Student: The target is a DUF503 domain-containing protein from Spirochaetota, possibly just one domain of it. Its sequence is: MNFLAAKIFIEIEGAHSLKDKRSILNRLKACIFKKFKITVIEDSRQDKHNEAVLGLVFASLSADHCSAKYNEMISCIELQGFRIIEEIHEAHDWHE

The starting minibinder is: MTLEEAVEKAKEQKKDELESLKDNEVGSVQVGQFAYAFFRKNGKAYAVPMDIEEPEPKAYFIELSQ

Computed backbone of the complex, before any changes:
């Protein structure tokens, strides 16, 4: 087993209010959960309507599986029209 | 909330999933500022928390007492 944790900083084009941001991000989180079974959380301290900080953690069978799943998720976010300003991730092997 | 309080809430929210989780299966949940991944290995359940309020994403595992 390997695990990966990440923070992803995104710009949200087309969000002109906090209500827009909520709606847009809720759809993104639901899409990621449906495709990858990853629960994405949001930093509630970020209050700009056109930016968000997303957090996630997941485990998979190997380092290669974690890397592939993370890269596919990143591509999915970009294809949905979000601009990734920065991403930071850390991966570890599980050892007893 | 503290990490320990969040872990206990996550265990209660996902009790049925944790009980049915097979070795190498993974689940996930959010409790407050924490995201969790869960997995089972050698009959033991583990959680991997991520605290969104930390400046760097650090992952470590916690053995759940089950």

Where is the site?

Tutor: Mostly on the target's strands, including Phe3, Lys7, Val57 and Trp94, with Thr39 and Ile41 in loops alongside. All structures and binding effects here are model predictions, so experiments might disagree.

Student: Each swap is in the binder, and the residues it touches are the target's. Strand residue Lys41 rests on Trp94, and loop residue Pro57 on Ala5, Ala6, Lys7, Ile88 and His89. Evaluate lysine 41 to tyrosine with proline 57 to tyrosine: better, worse or equivalent?

Tutor: Predicted to be far worse, with no reliable pose. Tyrosine may overcrowd proline's niche, but either swap could be responsible.

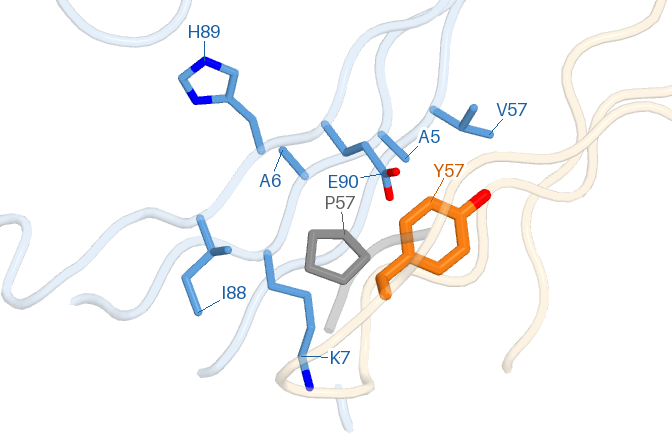
Proline 57 to tyrosine, overlaid on the earlier pose near target Ala5, Lys7 and Ile88, with the old side chain gray, the new orange and the target blue. The close-ups each come from a single predicted structure, whose polar contacts are dashed; the text follows the consensus of the predictions, so the two can differ.

Student: Strand residue Tyr36 only grazes Val57. Does tyrosine 36 to phenylalanine weaken or strengthen binding?

Tutor: It strengthens predicted binding and becomes the parent sequence, our best so far. The ring still only grazes Val57, but binder Met50 gains Leu56, and binder Ala59 gains Glu90 and Ala91. Losing the hydroxyl may help indirectly, by resettling the binder.

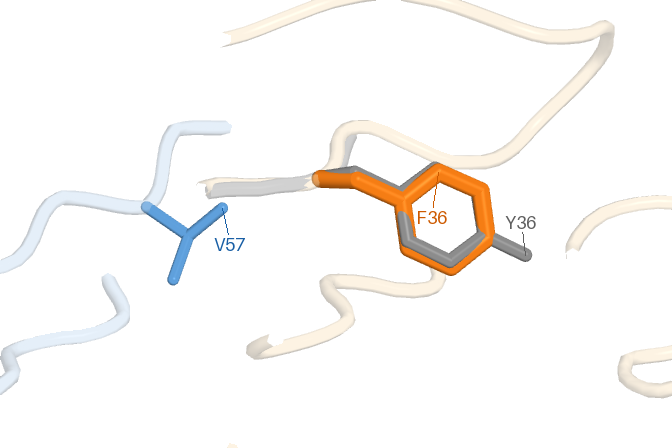
Tyrosine 36 to phenylalanine, beside target Val57.

Student: Ser28, on the first strand, hydrogen-bonds to Thr39. Is serine 28 to threonine likely to hurt?

Tutor: No, predicted binding stays about the same, so the parent stands. Threonine keeps the bond and adds packing on Phe33 and Thr39. The shared hydroxyl may be what matters.

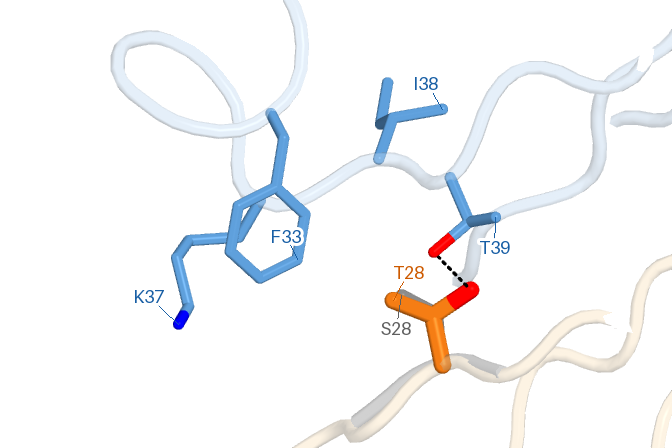
Serine 28 to threonine, near target Phe33 and Thr39.

Student: Strand residue Ala35 touches Ile41, and loop residue Glu53 touches Arg45. True or false: alanine 35 to valine with glutamate 53 to glutamine binds less tightly than the parent.

Tutor: False; computed binding is roughly equal, and neither is kept. Valine adds Thr39 and Leu56, while glutamine stays on Arg45. Small losses elsewhere may offset the extra packing.

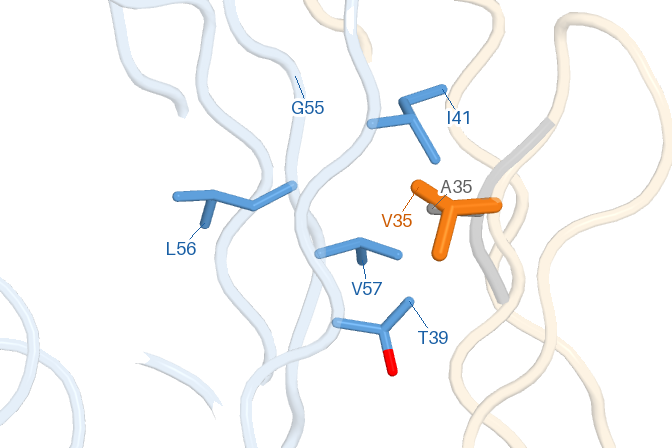
Alanine 35 to valine, near target Thr39, Ile41 and Leu56.

Student: Loop residue Glu54 bonds to Lys7 through its backbone. Is glutamate 54 to glutamine worth pursuing?

Tutor: Not for binding, which is predicted to be about unchanged. The bond survives, plausibly because it needs no particular side chain.

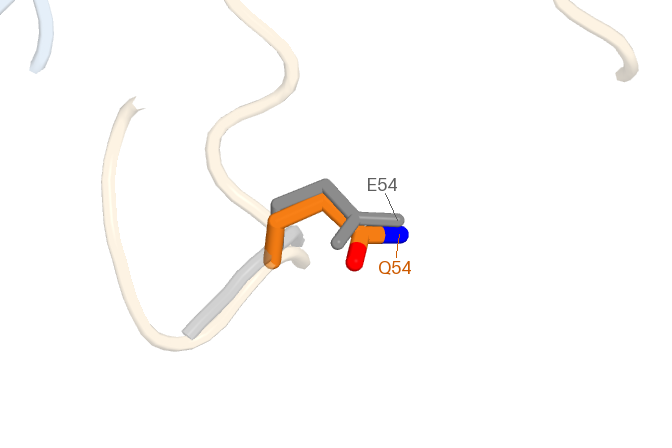
Glutamate 54 to glutamine, with no target residue close enough to draw.

Student: Strand residue Gln30 lies against Ile41, and loop residue Tyr60 brushes Phe3. Does glutamine 30 to methionine with tyrosine 60 to leucine make a better binder than the parent?

Tutor: No, a poorer one in the predictions, so it is dropped. Methionine adds Thr39, while leucine makes no lasting contact. The tyrosine may have supported its loop, but the swaps can't be separated.

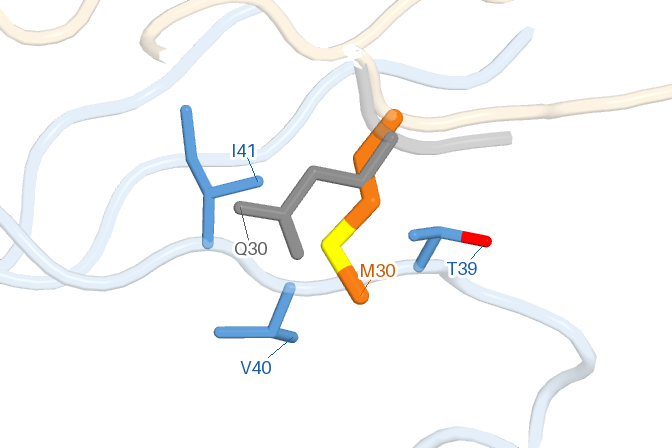
Glutamine 30 to methionine, near target Thr39 and Ile41.

Student: Strand residue Phe34 skims Ile41, and the binder's loop residue Ala59 touches Phe3, Glu90 and Ala91. Evaluate phenylalanine 34 to tryptophan with alanine 59 to aspartate.

Tutor: A far worse binder, as modelled. Tryptophan still only skims Ile41. Aspartate loses Phe3 and sits against His92 and the similarly charged Glu90. Repulsion is a likely cause, though tryptophan may contribute.

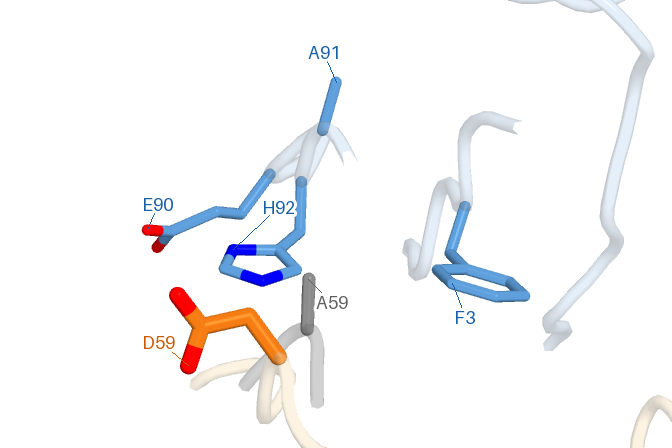
Alanine 59 to aspartate, near target Phe3, Glu90 and His92.

Student: Loop residue Gln33 hardly reaches Ile41. Does glutamine 33 to histidine weaken or strengthen binding?

Tutor: Neither; the prediction is steady, and the parent stays. Histidine is just as peripheral, which probably explains it.

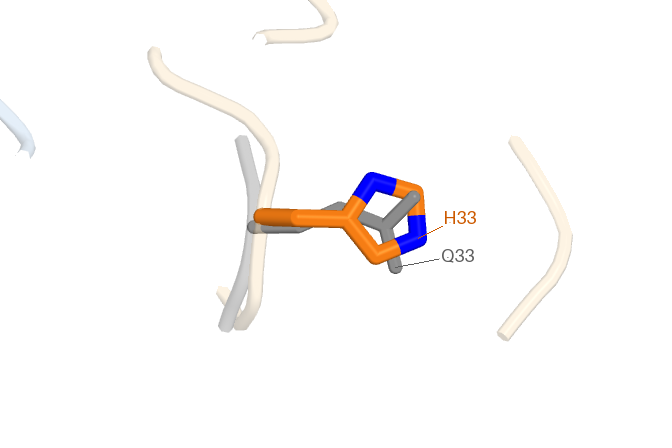
Glutamine 33 to histidine, with no target residue within drawing range.

Student: Met50, on the third strand, covers Lys7, Gly55, Leu56 and Val57. Loop residue Phe61 meets Phe3 and Trp94. Is methionine 50 to asparagine with phenylalanine 61 to isoleucine likely to hurt?

Tutor: No, it is predicted to help, and this variant becomes the parent. Asparagine touches Ala5, Leu56 and Val57 and hydrogen-bonds to the backbones of Ala6 and Leu56. Isoleucine keeps both aromatic partners. An amide can satisfy exposed backbone groups, which could explain the gain, though neither swap is tested alone.

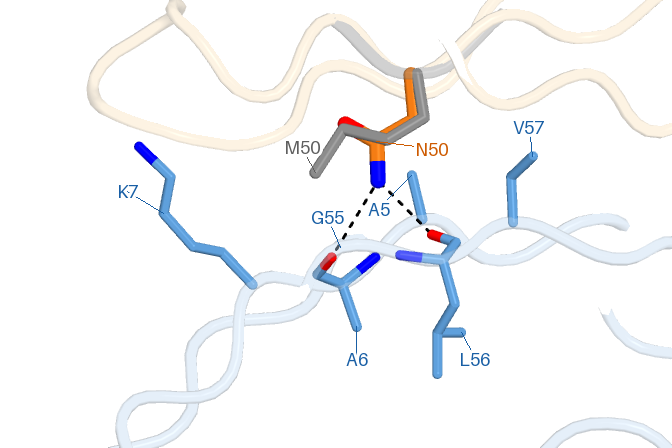
Methionine 50 to asparagine, near target Ala5, Ala6, Leu56 and Val57.

Student: Strand residue Val48 sits on Phe3 and Val57. True or false: valine 48 to methionine binds less tightly than the parent.

Tutor: True, by the prediction, so valine stays. Methionine adds Ala5, but binder Phe39 loses Met1 and binder Ala59 loses Phe3. The longer chain seems to disturb its neighbours' packing.

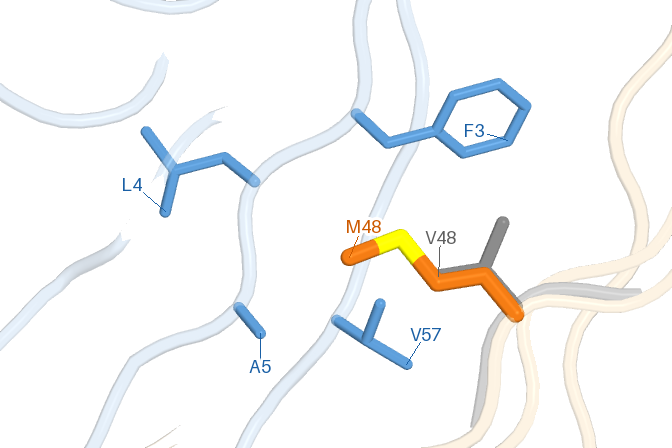
Valine 48 to methionine, near target Phe3, Ala5 and Val57.

Student: Ser28 bonds to Thr39. Loop residue Ile52 touches Lys7, Ile41 and Asp43, with a backbone bond to Lys7. Is serine 28 to tryptophan with isoleucine 52 to histidine worth pursuing?

Tutor: No, predicted binding is far worse, and no dependable pose emerges. Tryptophan replaces a small hydroxyl side chain with bulk, and histidine makes a hydrophobic contact polar. Either could be costly.

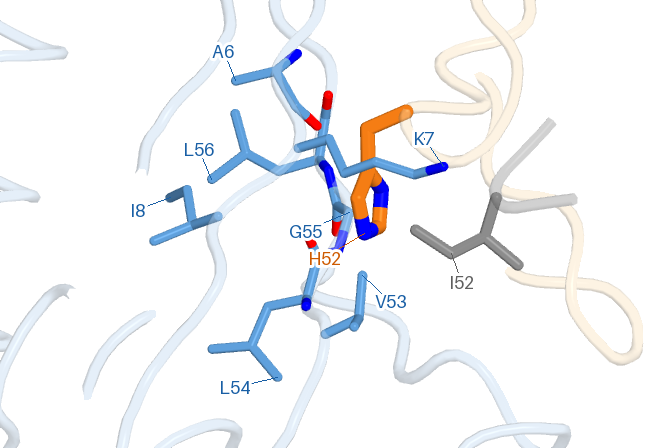
Isoleucine 52 to histidine, overlaid on the earlier pose near target Lys7, Leu54 and Gly55.

Student: Strand residue Ala37 lies on Val57 and Phe58, and Glu54 has its backbone bond to Lys7. Does alanine 37 to arginine with glutamate 54 to phenylalanine improve on the parent?

Tutor: No, it is modelled as far poorer, without a trustworthy pose. A long, charged arginine probably suits that hydrophobic spot badly, though the phenylalanine isn't cleared.

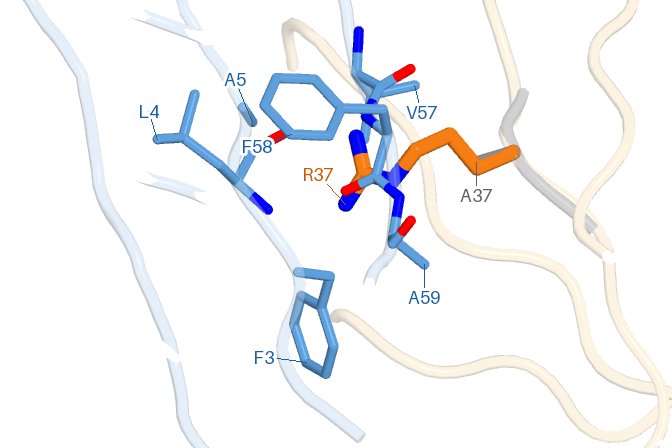
Alanine 37 to arginine, overlaid on the earlier pose near target Val57 and Phe58.

Student: Ala35 contacts Ile41, and Ala37 contacts Val57 and Phe58. Evaluate alanine 35 to valine with alanine 37 to aspartate.

Tutor: Far worse in the predictions, with the pose unresolved. This valine is tolerated in an earlier variant, so suspicion falls on burying aspartate's charge.

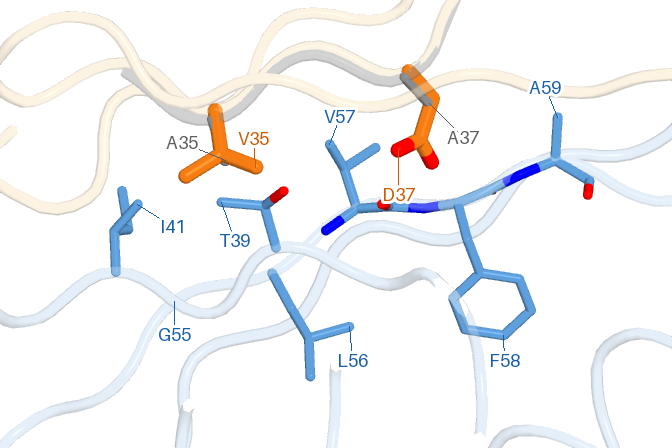
Alanine 35 to valine and alanine 37 to aspartate, overlaid on the earlier pose near target Ile41, Val57 and Phe58.

Student: Loop residue Asp23 has no lasting target contact, and Phe36 grazes Val57. Does aspartate 23 to glycine with phenylalanine 36 to leucine weaken or strengthen binding?

Tutor: It greatly weakens predicted binding, leaving no credible pose. Target contacts don't explain this. The binder's fold may suffer from a looser loop or a missing ring.

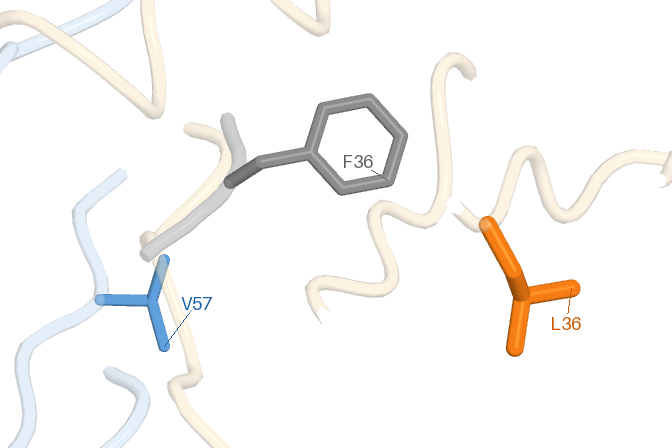
Phenylalanine 36 to leucine, overlaid on the earlier pose beside target Val57.

Student: Glu53 leans on Arg45. Is glutamate 53 to lysine likely to hurt?

Tutor: No, the computed interaction stays about level, and the parent is retained. Lysine still touches Arg45. With glutamine also tolerated, charge here seems to matter little.

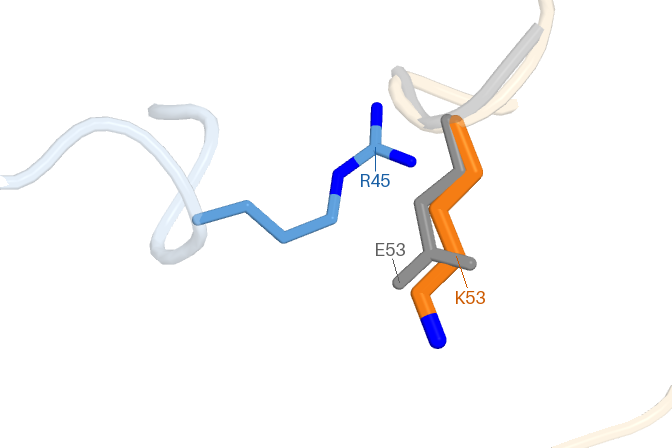
Glutamate 53 to lysine, beside target Arg45.

Student: Strand residue Tyr46 rests on Trp94, and Ile61 on Phe3 and Trp94. True or false: tyrosine 46 to valine with isoleucine 61 to phenylalanine binds less tightly than the parent.

Tutor: True, far less tightly in the model. The pose shifts: valine has no steady partner, and phenylalanine lands on Ile41, Glu42 and Asp43. Earlier parents accommodate Phe61, so losing tyrosine's ring against Trp94 is the likelier cause.

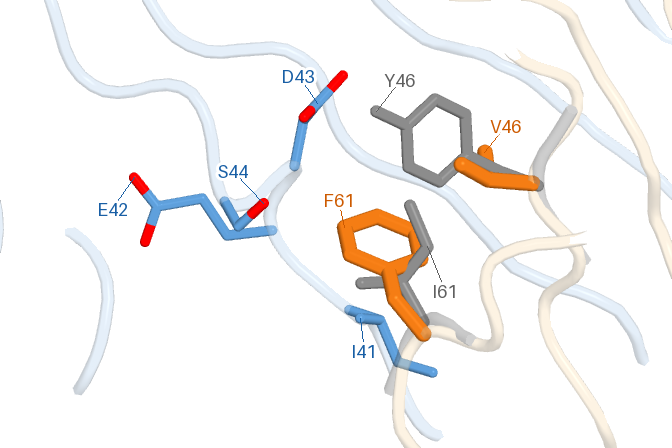
Isoleucine 61 to phenylalanine and tyrosine 46 to valine, with the old binder overlaid on the new pose near target Ile41, Glu42 and Asp43.

Student: On the first strand, Val26 touches the target's Ala59, and Val29 just brushes Thr39. Is valine 26 to phenylalanine with valine 29 to tyrosine worth pursuing?

Tutor: Yes, it is predicted to bind better and becomes the parent. Phenylalanine spreads over target Met1, Ala59, Ser60 and Leu61, while tyrosine only brushes Thr39. Binder Ser28 gains Ile38 and a backbone bond to Thr39. The ring at 26 plausibly fills spare room, though credit belongs to the pair.

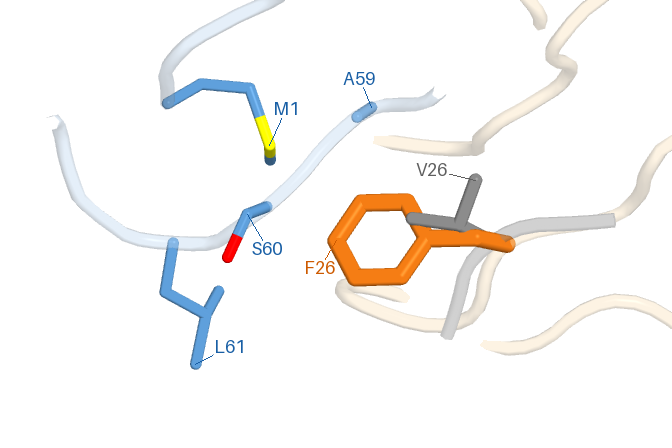
Valine 26 to phenylalanine, near target Met1, Ala59, Ser60 and Leu61.

Student: Which design is best overall?

Tutor: That variant, which carries Phe26, Tyr29, Phe36, Asn50 and Ile61. It is predicted to bind far better than the start, with a confidently modelled interface. Its sequence is: MTLEEAVEKAKEQKKDELESLKDNEFGSYQVGQFAFAFFRKNGKAYAVPNDIEEPEPKAYIIELSQ

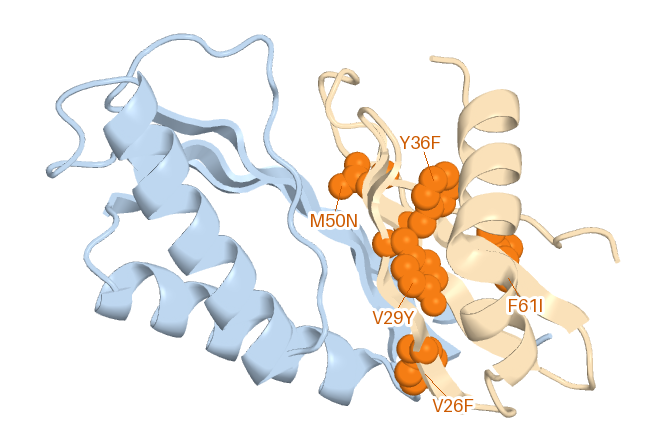
The final complex, target pale blue and binder pale orange, with side chains that differ from the start as orange spheres.

Student: What does this target want from a binder?

Tutor: The predictions favor compact hydrophobic residues in the middle: binder Ala37 and Val48 over target Val57, Phe58 and Phe3. Larger ones suit the flanks: binder Phe26, Phe39, Tyr46 and Ile61 around target Met1 and Trp94. They also favor a small hydroxyl side chain at binder 28 for target Thr39, and Asn50 for the target's backbone. Binder Ile52 and Pro57 pack near target Lys7 and Ala6, while Phe36 seems to help indirectly.

Binder positions 33, 53 and 54 tolerate the polar swaps tried. The predictions argue against a longer chain at binder 48 and, less certainly because those swaps come paired, against charge at 37, an acid at 59, bulk at 28 or 57, and losing the ring at 36 or 46.